The target is the alpha subunit of a class Ia (aerobic) ribonucleotide reductase, the enzyme that makes the building blocks of DNA, and the sequence used may represent one domain of it. The site lies largely on helices, where hydrophobic side chains sit between acidic ones, with adjoining strand and loop residues. The design is a 72-residue minibinder. All structures and effects on binding described here are computed, and none has been measured.

Target sequence: MLPNKEDWSFVCDLSSMNLVKYDEWKHTDAVETLVYFLDAVMSEFIRDLESLRDSKEKDKQEAFKFMERAYNFSVENRALGIGVLGYHSYLQSKLIPFESIKASQINEEIFKLLKEKTYKASEQLAKLYGEPSILKGYGRRNSCLMAVAP

Starting design: NGYSEEEVKEKMIELVNRLNFAWYGSNIGIKPEFDPETMEVYVEALSDSPQILYMASVTLRRLKRYLESLLQ

In the starting model, the binder's first helix places R18 against target D29, F21 against K21, and L19 and W23 against F37 and L34, respectively. Its second helix packs on target L14, F37, V41 and F45, while binder R61, R62 and R65 form salt bridges with target E44. Each round mutates the template, the best design so far, and is compared with it.

## Round 1: positions 22 and 61

Changing A to V at position 22 and R to K at position 61 leaves predicted binding about the same, so the template stays. Binder A22, in the first helix, only grazes the target, whereas valine packs on target A30, T33 and L34. On the second helix, R61 bridges target E44 and D48; lysine keeps only the E44 bridge and lies near the like-charged target R47. Binder Y54 also gains a hydrogen bond to the backbone of target F45. The mutations may offset each other, or both may matter little.

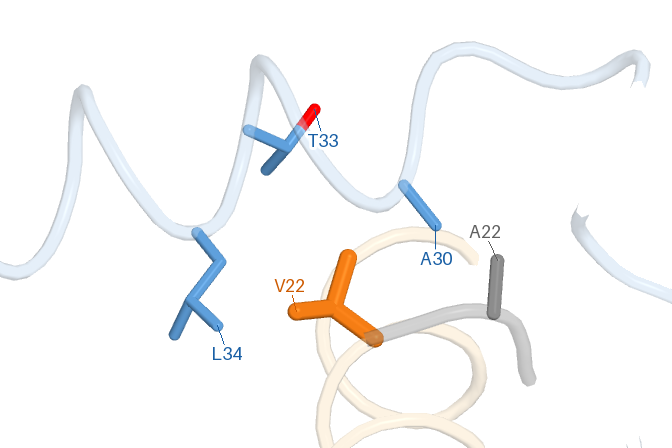
A to V at position 22 beside target A30, T33 and L34, with the old binder laid onto the new pose (old side chain gray, new orange, target residues blue). Throughout, dashed lines are the polar contacts of just the one model drawn; a bond that most other predictions lack is treated as absent in the text.

## Round 2: positions 19 and 61

The variant with L to I at position 19 and R to Q at position 61 scores below the template. It cannot be placed reliably on the target, so its contacts are unknown. Branching near the backbone could disturb the packing of binder L19 on target F37, and neutral glutamine cannot replace the salt bridges of R61. Either could be responsible.

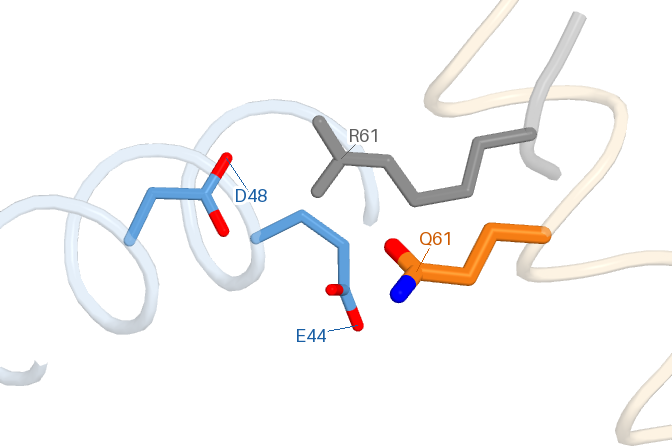
R to Q at position 61, with target E44 and D48.

## Round 3: positions 26 and 62

Mutating S to H at position 26 and R to K at position 62 gives a predicted loss, again without a dependable binding mode. Binder S26, in the first helix, has no consistent target contact, while R62 packs on target A40 and E44 and pairs with the E44 carboxylate. Lysine preserves the charge, so the cause may be the missing guanidinium group or the added bulk of histidine.

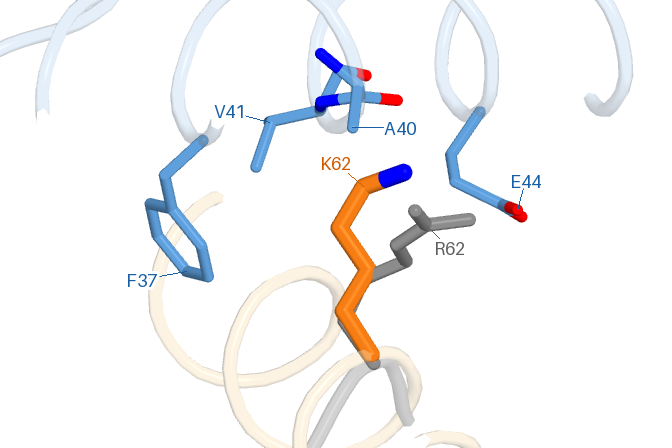
R to K at position 62, laid onto the earlier pose, with target F37, A40, V41 and E44.

## Round 4: positions 21 and 54

Together, F to H at position 21 and Y to F at position 54 are predicted to impair binding, and the complex becomes uncertain. Histidine offers a less hydrophobic surface to target K21. Binder Y54, on the second helix, packs on target F45 and hydrogen-bonds to D48; phenylalanine retains the ring but lacks the hydroxyl. The two effects cannot be separated.

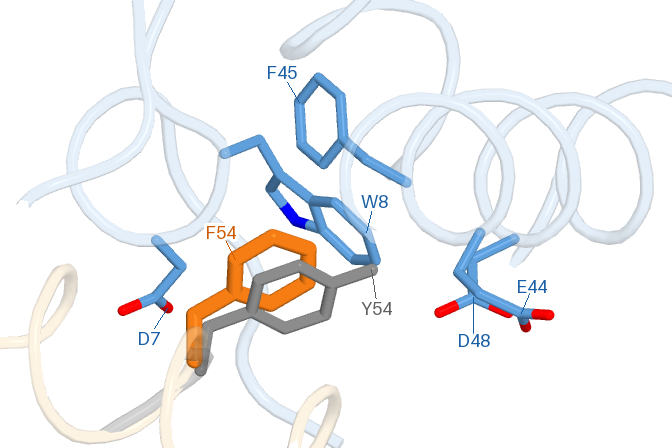
Y to F at position 54, laid onto the earlier pose, with target D7, W8, E44, F45 and D48.

## Round 5: position 61

On its own, R to D at position 61 scores below the template and yields no convincing complex. Aspartate would put a negative charge where arginine bridges target E44 and D48, plausibly turning attraction into repulsion.

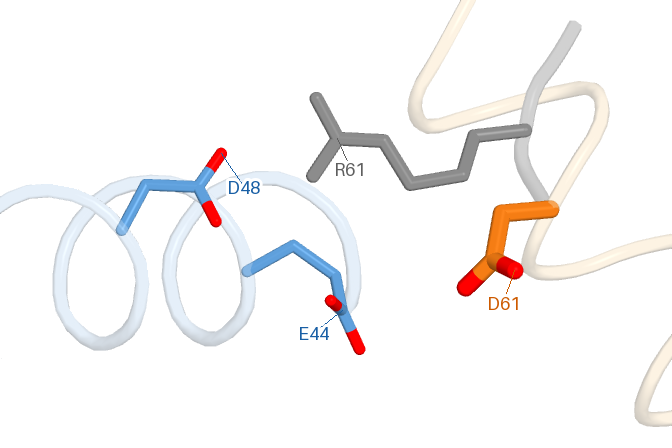
R to D at position 61, with target E44 and D48.

## Round 6: positions 58 and 62

A predicted loss follows from V to G at position 58 with R to M at position 62, and the binder's placement is unresolved. Glycine removes the side chain that packs on target V41 and E44, and may destabilize the second helix. Methionine could still pack on target A40 but cannot form a salt bridge with E44.

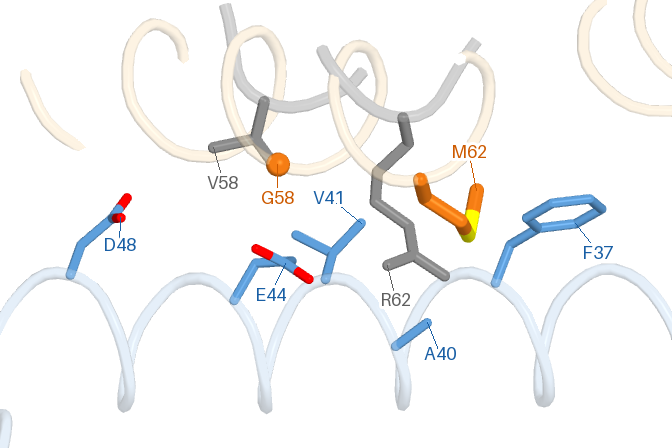
V to G at position 58 and R to M at position 62, with target F37, A40, V41, E44 and D48.

## Round 7: position 50

Replacing P with R at position 50 is predicted to impair binding. Binder P50 has no persistent target contact and the variant has no trustworthy pose, so contacts do not explain the result. Proline may help to set the start of the second helix.

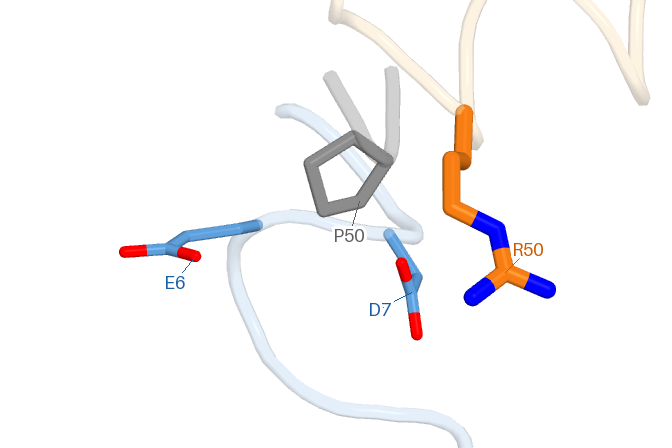
P to R at position 50, laid onto the earlier pose, with target E6 and D7.

## Round 8: position 54

With Y to K at position 54, the design scores below the template and has no well-defined placement. Lysine could in principle pair with target D48, but that apparently does not make up for losing the tyrosine's packing on F45 and its hydrogen bond.

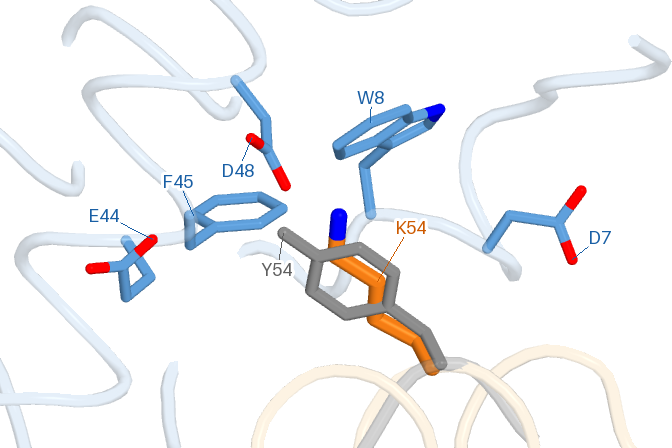
Y to K at position 54, laid onto the earlier pose, with target D7, W8, E44, F45 and D48.

## Round 9: positions 28 and 54

Combining I to K at position 28 with Y to W at position 54 produces a predicted loss and an unreliable model. Binder I28, in a loop, only brushes target L14, and lysine would bring charge to that hydrophobic neighbour. Tryptophan is aromatic but larger than tyrosine, and may not reproduce its hydrogen bond to target D48.

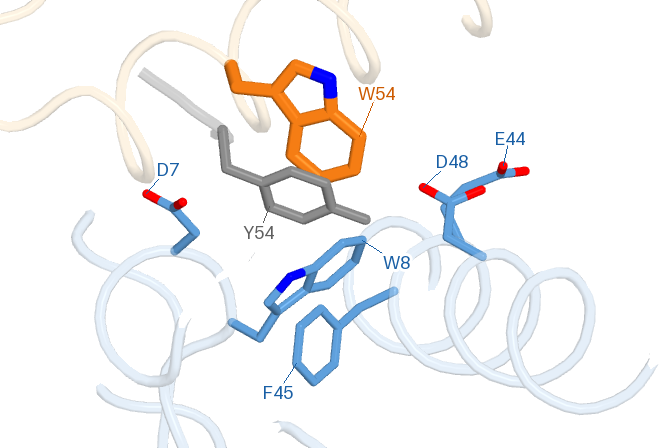
Y to W at position 54, laid onto the earlier pose, with target D7, W8, E44, F45 and D48.

## Round 10: positions 54 and 61

The pairing of Y to I at position 54 and R to N at position 61 scores below the template, with no clear binding mode. Isoleucine cannot supply the tyrosine's hydrogen bond, and asparagine is short and uncharged. Both binder contacts with target D48 are therefore likely to disappear.

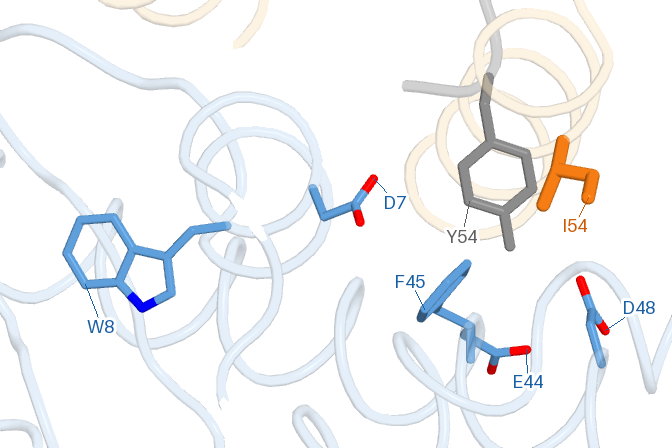
Y to I at position 54, with target D7, W8, E44, F45 and D48.

## Round 11: position 61

Substituting R with L at position 61 gives a predicted loss and leaves the complex poorly determined. Leucine suits a helix and adds no repelling charge, which suggests that simply losing the positive charge facing target E44 and D48 is costly. This agrees with round 1, where the lysine variant holds level.

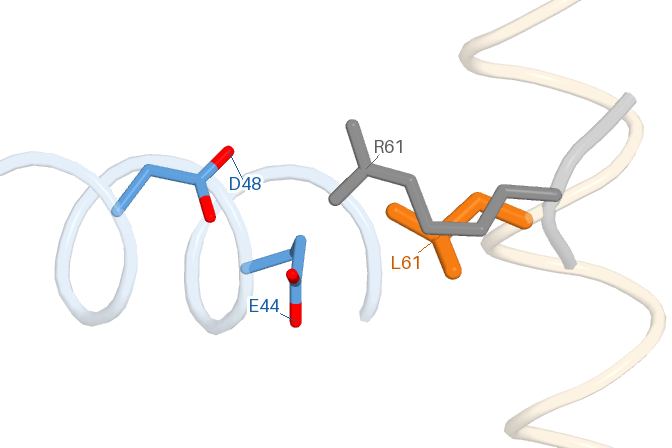
R to L at position 61, with target E44 and D48.

## Round 12: positions 28 and 51

Introducing I to F at position 28 and Q to Y at position 51 is predicted to impair binding, and no credible pose emerges. Binder Q51, early in the second helix, packs on target L14, which I28 also approaches. Two added rings may crowd this region, though either alone could be the cause.

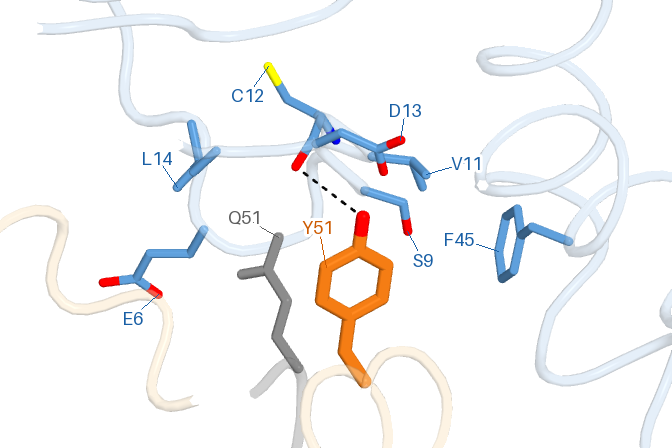
Q to Y at position 51, with target E6, S9, V11, C12, D13, L14 and F45.

## Round 13: positions 18 and 25

Changing R to K at position 18 and G to V at position 25 brings a large predicted gain, and this variant becomes the template. Both lie in the first helix. Lysine keeps the salt bridge to target D29 and adds packing on T33. Where glycine has no steady contact, binder V25 packs on target W25 and makes a backbone-to-backbone hydrogen bond with target N18.

Elsewhere, binder Y54 gains packing on target V41 and a hydrogen bond to the F45 backbone, while binder T59 loses contact with target F37. Burying valine against tryptophan is a plausible source of the gain, but neither mutation is tested alone.

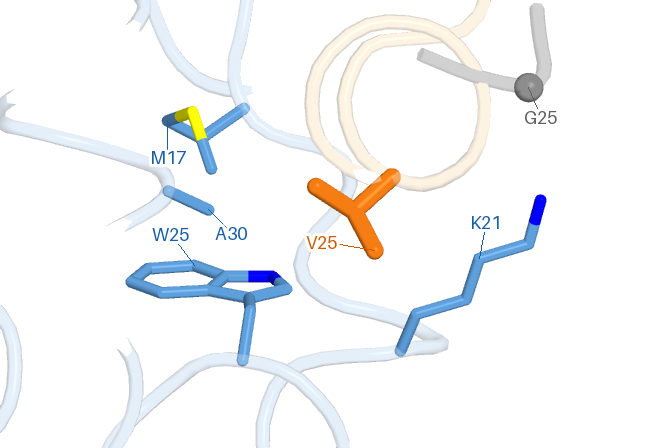
G to V at position 25, with the old binder laid onto the new pose, beside target M17, K21, W25 and A30.

## Round 14: position 13

The mutation I to E at position 13 scores about level with the new template and is not carried forward. Neither side chain at this first-helix position holds a target contact. Binder M55 gains packing on target V41, with no evident benefit.

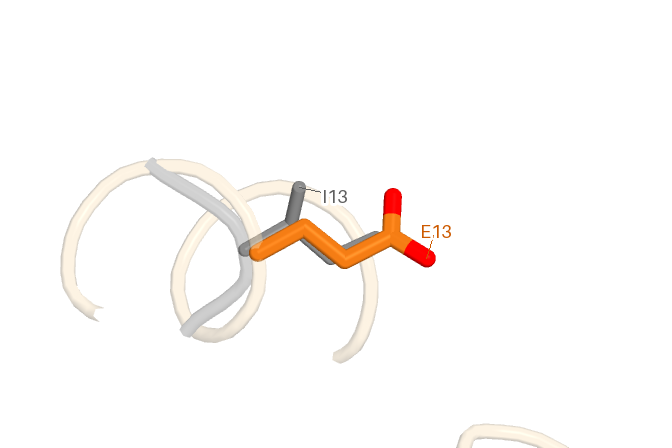
I to E at position 13, with no target residue close enough to be drawn.

## Round 15: position 58

A large predicted loss results from V to H at position 58, so the template is unchanged. Histidine packs on target E44 and adds a hydrogen bond to it, but gives up the valine's contact with V41. One helical turn away, binder Y54 loses its packing on target L2 and V41 and its bond to the F45 backbone. The larger, polar ring probably fits this spot poorly and unsettles its neighbour.

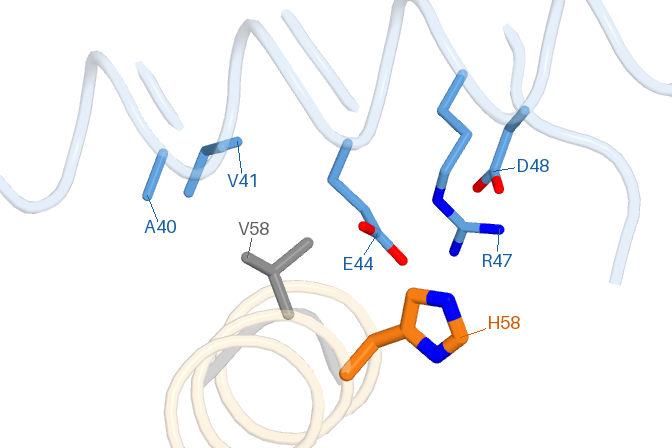
V to H at position 58, with target A40, V41, E44, R47 and D48.

## Round 16: position 32

With P to A at position 32, the design scores far above the template and replaces it. Neither residue at this strand position makes a steady target contact, so the effect appears indirect. Binder L19 gains packing on target F37, and binder S26 packs on target L34 and forms a backbone-to-backbone hydrogen bond with S16. Binder Y24 loses a hydrogen bond to target E24, and Y54 its packing on V41. Alanine restores a backbone NH and relaxes proline's constraint, which may let the preceding segment settle against the target.

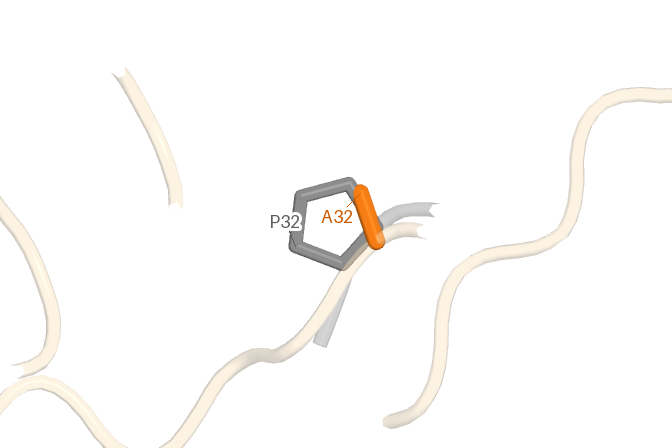
P to A at position 32, with no target residue close enough to be drawn.

## The resulting design

The best design overall carries R to K at position 18, G to V at position 25 and P to A at position 32. It scores far above the starting design, and its interface is modelled with confidence.

Final design: NGYSEEEVKEKMIELVNKLNFAWYVSNIGIKAEFDPETMEVYVEALSDSPQILYMASVTLRRLKRYLESLLQ

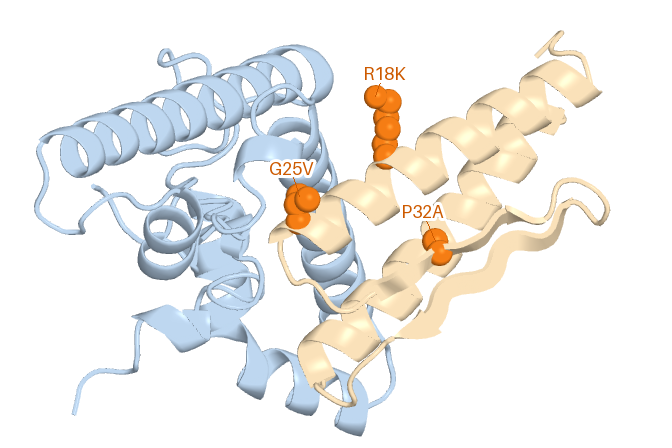
The whole final complex, with the target pale blue, the binder pale orange and side chains that differ from the start as orange spheres.

## What the predictions favor

On the second helix, the predictions favor a positive side chain at binder position 61 facing target E44 and D48, supported by R62 and R65 at E44. They favor tyrosine at 54, whose ring packs on target F10 and F45 while it hydrogen-bonds to D48, and a compact hydrophobic valine at 58 against V41.

In the first helix, the favored design has lysine at 18 for target D29 and valine at 25 against target M17, K21 and W25, although their contributions are not separated. Binder L19, W23, I28 and M55 cover target F37, and the backbones of binder residues 25 and 26 bond to target N18 and S16. Away from the interface, alanine is preferred over proline at 32.

The single mutations argue against aspartate or leucine at 61, lysine at 54, histidine at 58 and arginine at 50. Evidence against the other replacements at 54, and those at 19, 21, 26, 28, 51 and 62, is weaker because each comes paired with another mutation.